Scientist: The starting design is a nanobody against the addiction module toxin RelE from the DPANN group.

Target: MAYALELTQTARAKIAALQKKNNVAFVAVGKKVNQVLENPYRFKPLKAPLQGLWRVHIDSSFILLYSIDESRKTVVVQNYAHHDEAYR

Starting design: QVQLVETGGGLVQAGGSLRLSCAASGSFFSLYAMGWFRQAPGKEREFVATINGDGSSTYYADSVKGRFTISRDNGKNMVYLQMHSLKPEDTAIYYCAATFGGPRPSASEYRYWGQGTQVTVSS

Folding the sequences together gives this model.
């Protein structure tokens, strides 16, 4: 029932940088990750060609992109980025 | 799927010292804030201390400031609570807890919990 958490190398690096540079954002990321792990389907699925990815807003400018691997009951956080750049 | 196991609880005389340990399993330990909470009989679970993932920030409940120190060793996936000047009112089950992201003093924000370890302070 409970989902495990994995992060890509990209997501890990970006989120780790927040620990030192923006504690408010780092706390916000953690709160949203907890919500995703409780129900990864509650947020927005992306359309083609980004099918399989989901997004949740951290604040007005930044988003988390994640995928859901149901066979392993694992949420994989793919990226943390400004919404203008996240989909590239 | 973070698992937490506390050790180090026991019976100690007032004024004494005790060190609690929490072994964590799982990936990305340095991105988890860790906390210690405690629960005395008939009371709600209360915040004791929390530490951010890289260990650079710590926060304490007023009732333990100056007496308790939280620390972590990310190389060993361990969190510690060093307790000094113990009082009978510190008697409780102490729980290690983890949450992804920054430290928070609210128990409801912590996703993963250990089984707890009993600390009993006699007068």
């Amino acid at each position: 029932m409970a989902y495990a958490l994995e992060l890509t190398q990209t997501a890990r690096a970006k989120i780790a940088a927040l620990q030192k540079k923006n504690n408010v954002a780092f706390v916000a990321v953690g709160k949203k990750v907890n919500q995703v792990l409780e129900n990864p389907y509650r947020f927005k699925p992306l359309k083609a060609p980004l099918q399989g990815l989901w997004r949740v807003h951290i604040d007005s400018s930044f988003i988390l992109l994640y995928s859901i691997d149901e066979s392993r009951k694992t949420v994989v956080v793919q990226n943390y980025a400004h919404h203008d750049e996240a989909y590239r | 799927q973070v698992q937490l196991v506390e050790t180090g609880g026991g019976l100690v005389q007032a004024g004494g010292s005790l060190r609690l340990s929490c072994a964590a399993s799982g990936s990305f330990f340095s991105l988890y804030a860790m906390g210690w909470f405690r629960q005395a009989p008939g009371k709600e679970r209360e915040f004791v201390a929390t530490i951010n993932g890289d260990g650079s920030s710590t926060y304490y409940a007023d009732s333990v400031k100056g007496r308790f120190t939280i620390s972590r060793d990310n190389g060993k996936n361990m969190v510690y609570l060093q307790m000094h000047s113990l009082k009978p009112e510190d008697t409780a089950i102490y729980y290690c807890a983890a949450t992804f992201g920054g430290p928070r003093p609210s128990a409801s924000e912590y996703r993963y919990w250990g089984q707890g370890t009993q600390v009993t302070v006699s007068s």

How does it sit?

Colleague: Every structure and binding outcome here is computed, not measured. Numbering runs sequentially along each chain, without an antibody scheme. The nanobody covers a strand and neighbouring helices. In CDR1, F28 lies against target E6, L7 and R12, and L31 against A16 and F26. The backbones of binder S30, G53 and D54 hydrogen-bond to target Q19, and D54 forms a salt bridge with K20. In CDR3, F100 rests among target L5, L7, I15 and V33, while T99 hydrogen-bonds to N34.

Scientist: Would a design with L31Y in CDR1 and E109W in CDR3 lose grip on the target?

Colleague: Yes, its predicted grip loosens sharply. Binder L31 touches target A16 and F26, while E109 touches K31 and hydrogen-bonds through its backbone to N34. With both enlarged, no reliable pose emerges. Crowding is plausible, but either substitution could be responsible.

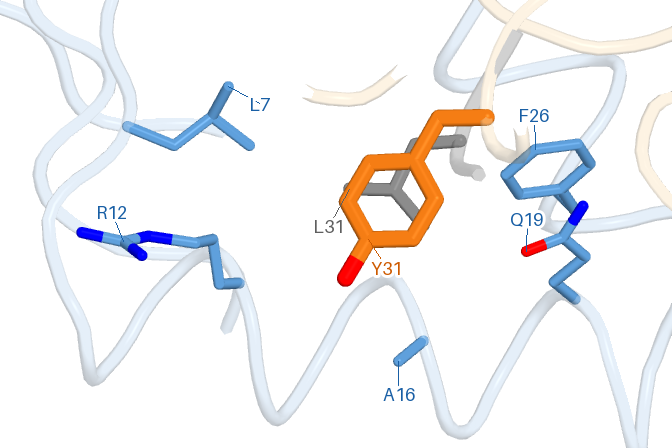
L31Y near target A16, Q19 and F26, with the old side chain gray, the new one orange and target residues blue. Each close-up shows one of several predicted models, with close polar atoms joined by dashes; the description keeps to bonds found in a majority of the models.

Scientist: Is binding preserved, improved or reduced with F28D in CDR1 and R104K in CDR3?

Colleague: Improved, in the prediction. D28 gives up the ring's contacts with target E6 and L7 but forms a salt bridge with R12. K104 loses the arginine's contacts with target V27 and K31. The backbone bond to target N34 now comes from binder F100 instead of E109, and D54 loses hold of Q19. The charge pairing may explain the gain, though neither substitution is isolated. Both carry forward.

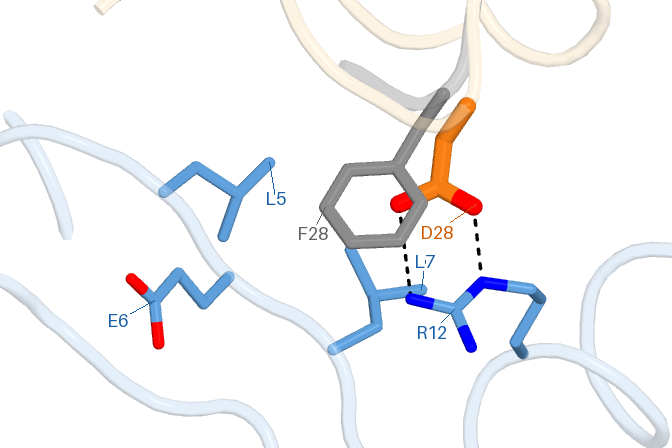
F28D beside target E6, L7 and R12.

Scientist: True or false: adding L31I would outperform the best design so far.

Colleague: False, it is predicted to fall far behind. The leucine fits against target A16 and F26, whereas the isoleucine design finds no dependable placement. The two are equally large and hydrophobic, so branching nearer the backbone may be the trouble.

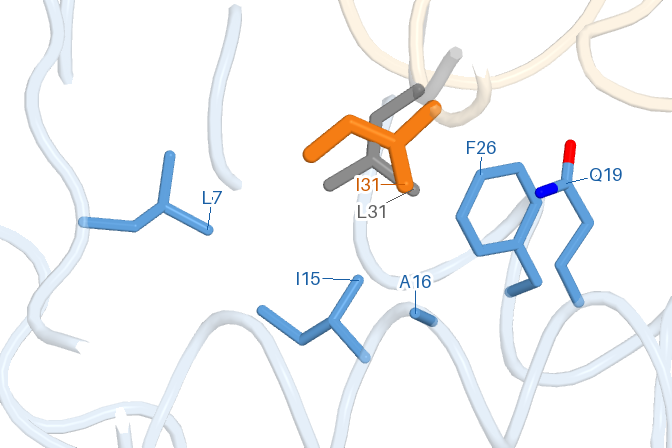
L31I near target I15, A16 and F26.

Scientist: Any binding benefit from L31V?

Colleague: None, it's a large predicted liability. Again the pose is uncertain. Valine branches like isoleucine and is shorter, so it may not reach target A16 and F26 as leucine does.

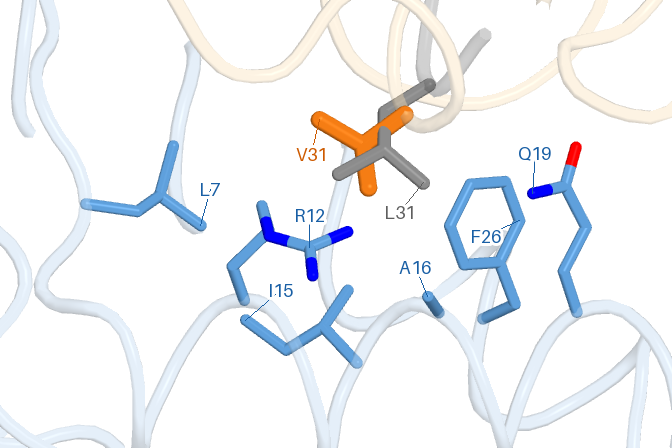
L31V near target A16, Q19 and F26.

Scientist: Does binding get worse or better with L31I and F100V together?

Colleague: Much worse, most likely. Binder I31 touches target I15 and A16 but not F26. V100 only grazes the hydrophobic patch that the phenylalanine covers. The nanobody shifts, gaining bonds from Q1 to the target L7 backbone and from S27 to R12, but losing R111's bond to the Y3 backbone. Valine probably underfills the patch, although L31I is already damaging alone.

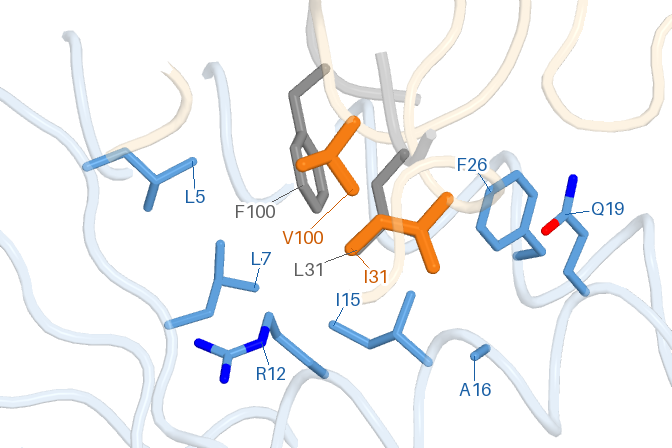
F100V and L31I with target L5, L7, I15, A16 and F26.

Scientist: Would the S30D design, changed in CDR1, lose grip?

Colleague: No, its modelled grip tightens. Binder D30 keeps the serine's backbone bond to target Q19 and adds a salt bridge to R12, which D28 also engages. Arginine's broad, positively charged tip can serve both carboxylates, which probably explains the gain. S30D joins the best design so far.

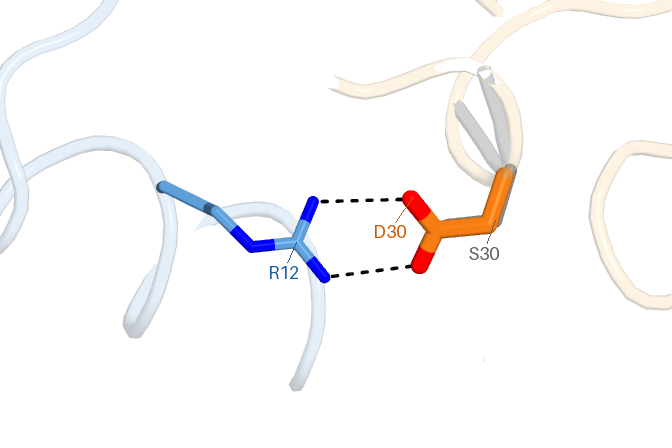
S30D beside target R12.

Scientist: Is binding preserved, improved or reduced following Y32L in CDR1?

Colleague: Greatly reduced, by prediction. Binder Y32 only brushes target L5, and leucine makes no lasting contact. Binder L31 gains contact with target F26, but T99 loses its hydrogen bond to N34. So little direct contact hardly explains the drop. Perhaps the ring supports the neighbouring loops.

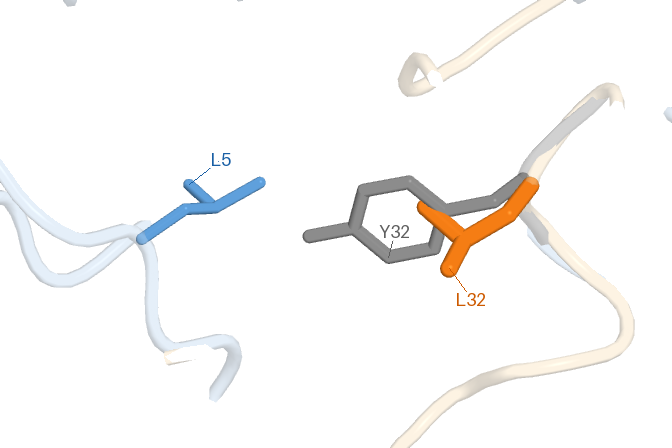
Y32L near target L5.

Scientist: True or false: G53S in CDR2 with R111M in CDR3 would beat the best design so far.

Colleague: False, it is expected to underperform badly. Binder S53 still hydrogen-bonds to target Q19, but the glycine's backbone bond is gone, as is D54's salt bridge to K20. M111 keeps contact with target L37 and adds N34, while the arginine's bond to the Y3 backbone passes to binder Y112. Either substitution could carry the cost.

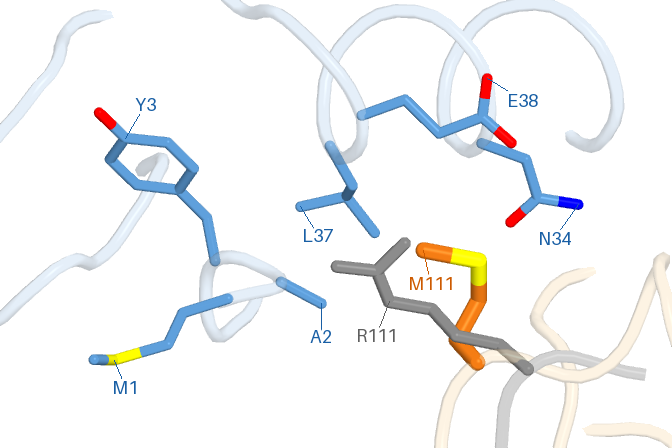
R111M near target Y3, N34, L37 and E38.

Scientist: Any binding benefit from F100Q?

Colleague: None, the prediction makes it a severe liability. Binder F100 covers target L5, L7, G30 and V33, between strand and helix, and with glutamine no trustworthy pose appears. A flexible polar amide is probably a poor replacement for a flat ring on this nonpolar surface.

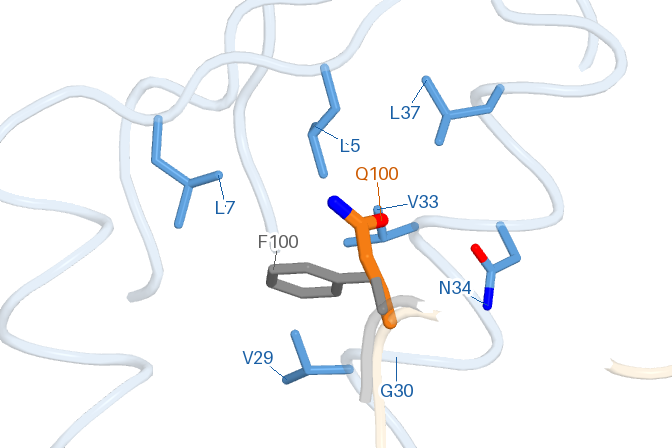
F100Q laid onto the earlier design's pose, among target L5, L7, G30 and V33.

Scientist: Does binding get worse or better with G53Y and K104Y?

Colleague: Far worse, most likely. Binder Y53 leans on target Q19 in place of the backbone bond, and Y104 reaches V27 and K31, which the lysine does not hold. Meanwhile binder D54 loses its salt bridge to K20, and R111 its bond to Y3. A side chain at 53 may disturb CDR2, but the substitutions can't be separated.

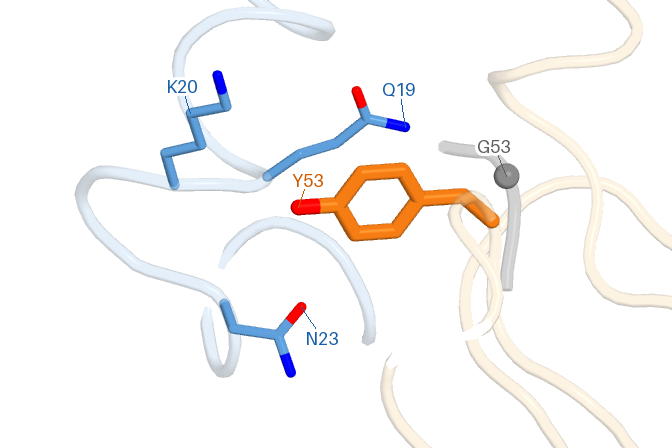
G53Y near target Q19, K20 and N23.

Scientist: Would Y112I, at the end of CDR3, loosen the grip?

Colleague: No, the computed grip stays about the same. The tyrosine only skims target L37, and isoleucine has no stable contact. Binder R111 loses its bond to target Y3, apparently at little cost. The substitution is not kept.

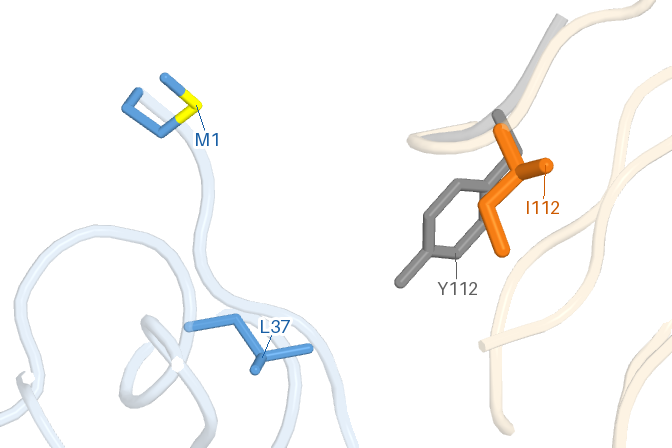
Y112I near target M1 and L37.

Scientist: Is binding preserved, improved or reduced following L31I with G53D?

Colleague: Heavily reduced, as modelled. Binder L31 normally touches target A16 and G53 bonds to Q19, but this design has no credible pose. Since L31I does that alone, we learn little about aspartate at 53.

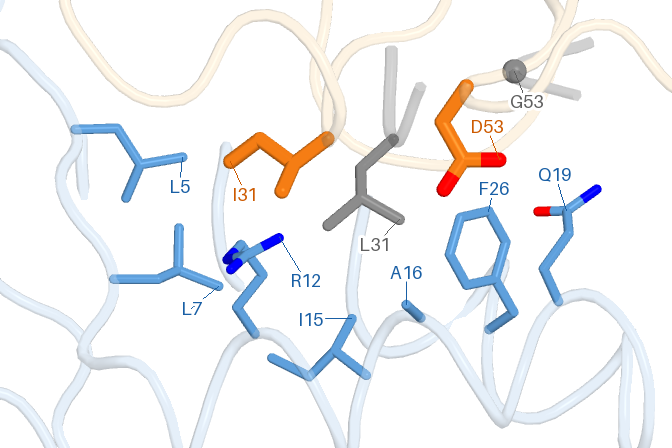
L31I and G53D with target A16, Q19 and F26.

Scientist: True or false: Y32F with E109G would outperform the best design so far.

Colleague: False, the two are predicted to roughly tie, so neither substitution stays. Binder F32 brushes target L5 as tyrosine does, position 109 has no persistent contact either way, and L31 picks up target F26. Alongside Y32L, this suggests that the ring at 32 matters and its hydroxyl does not.

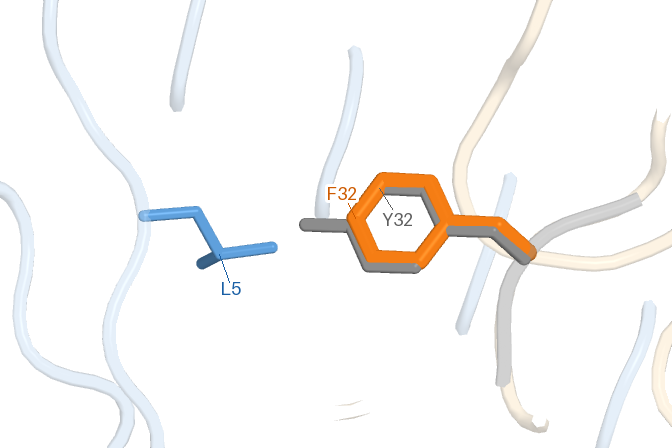
Y32F near target L5.

Scientist: Any binding benefit from S106R in CDR3?

Colleague: No predicted benefit or harm. Neither serine nor arginine holds on to the target, so the new charge has no evident partner there. The best design so far stands.

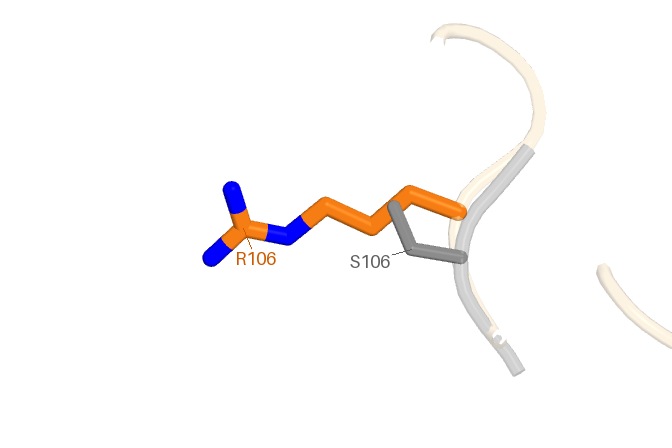
S106R, with no target residue close enough to draw.

Scientist: Does binding get worse or better with F100W and R111K?

Colleague: Much worse, most likely. Binder W100 covers the same patch and adds target I15, but loses the backbone bond to N34. K111 trades target Y3 and L37 for contact with N34 and a salt bridge to E38. The larger ring may displace the loop, or lysine may be at fault. Evidently, new contacts need not mean a better fit.

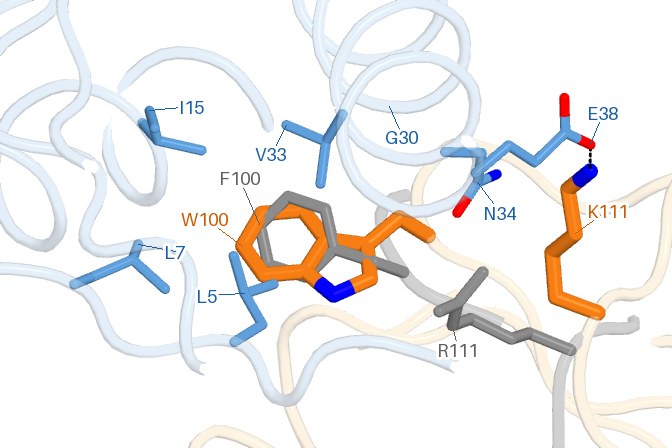
F100W and R111K with target L5, L7, I15, V33, N34 and E38.

Scientist: Would D28F, with T99I in CDR3, lose grip?

Colleague: No, the expected grip is about unchanged. Binder F28 swaps the salt bridge for its original packing on target E6, L7 and R12. I99 rests against target N34 instead of hydrogen-bonding to it. Binder L31 gains contact with F26, and D54 with Q19. The substitutions may be neutral or may cancel, and the pair is not kept.

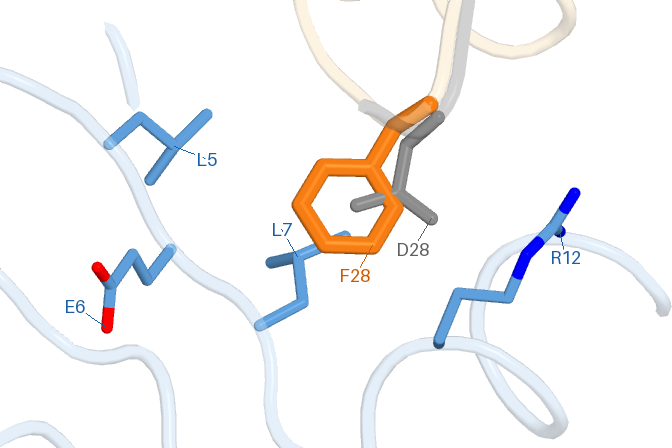
D28F beside target E6, L7 and R12.

Scientist: Is binding preserved, improved or reduced following D28S with L31S?

Colleague: Strongly reduced, the prediction says, with no convincing pose. The serines remove the charge that pairs with target R12 and the hydrophobic side chain against A16. The other results at binder position 31 make L31S the likelier cause, though it isn't isolated.

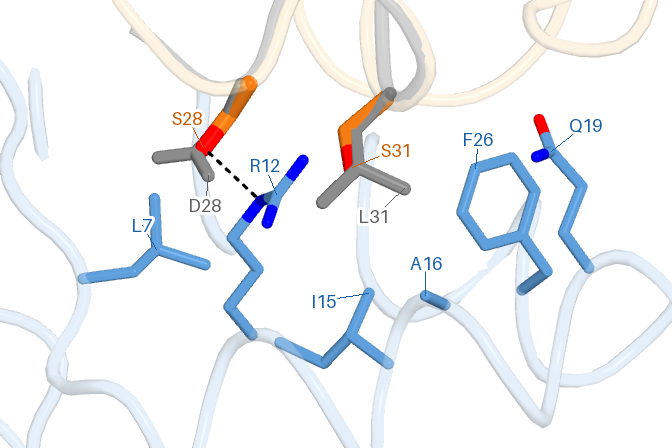
L31S and D28S with target R12, A16 and F26.

Scientist: True or false: T99I with S106R would outperform the best design so far.

Colleague: True, it is predicted to outperform it, and both carry forward. Binder I99 replaces the hydrogen bond to target N34 with packing, R106 still makes no lasting contact, and D54 regains its backbone bond to Q19. Since S106R alone is neutral, T99I probably drives the gain, perhaps through a snugger fit beside F100. It may depend on its partner, however, as it only ties when paired with D28F.

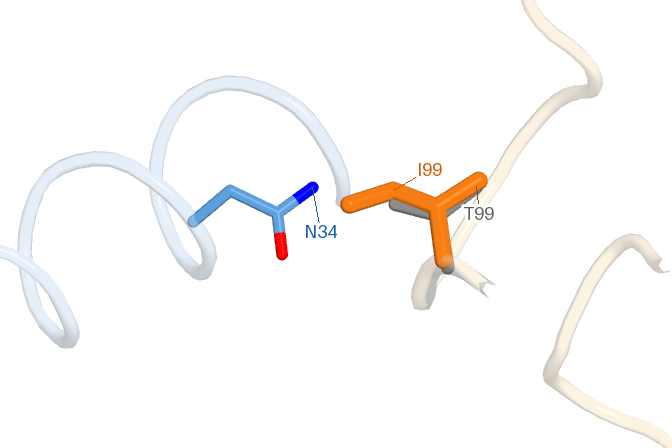
T99I beside target N34.

Scientist: Which design is best overall?

Colleague: That one, carrying F28D, S30D, T99I, R104K and S106R. Its modelled interface is confident, and it is predicted to bind far better than the start.

Final design: QVQLVETGGGLVQAGGSLRLSCAASGSDFDLYAMGWFRQAPGKEREFVATINGDGSSTYYADSVKGRFTISRDNGKNMVYLQMHSLKPEDTAIYYCAAIFGGPKPRASEYRYWGQGTQVTVSS

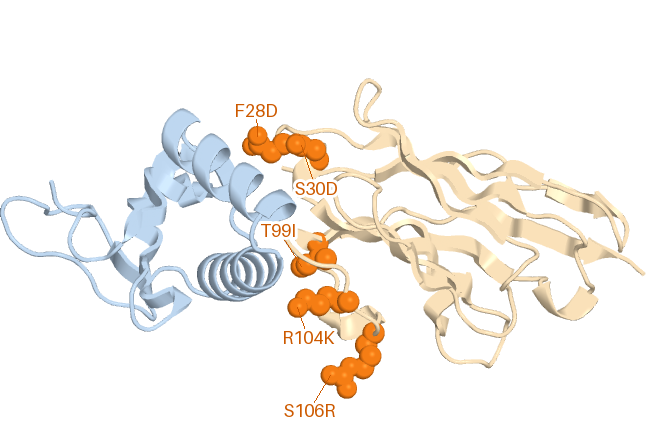
The final complex, with the target pale blue, the binder pale orange and side chains that differ from the start as orange spheres.

Scientist: So what does this target want from a binder?

Colleague: The predictions favor phenylalanine at binder position 100 on target L5, L7, G30 and V33, and leucine at 31 against A16 and F26. They favor negative charge facing target R12, most clearly from binder D30, with D28 alongside. They also favor an aromatic ring at 32 and probably isoleucine at 99 against target N34. Binder G53 and D54 offer backbone bonds to target Q19, and R111 reaches Y3 and L37. Keeping G53 and R111 is prudent, though they are only changed in pairs. Binder positions 106, 109 and 112 look more forgiving. Avoid replacing L31, even with its isomer, losing the ring at 32, or making position 100 polar, and be wary of resizing F100.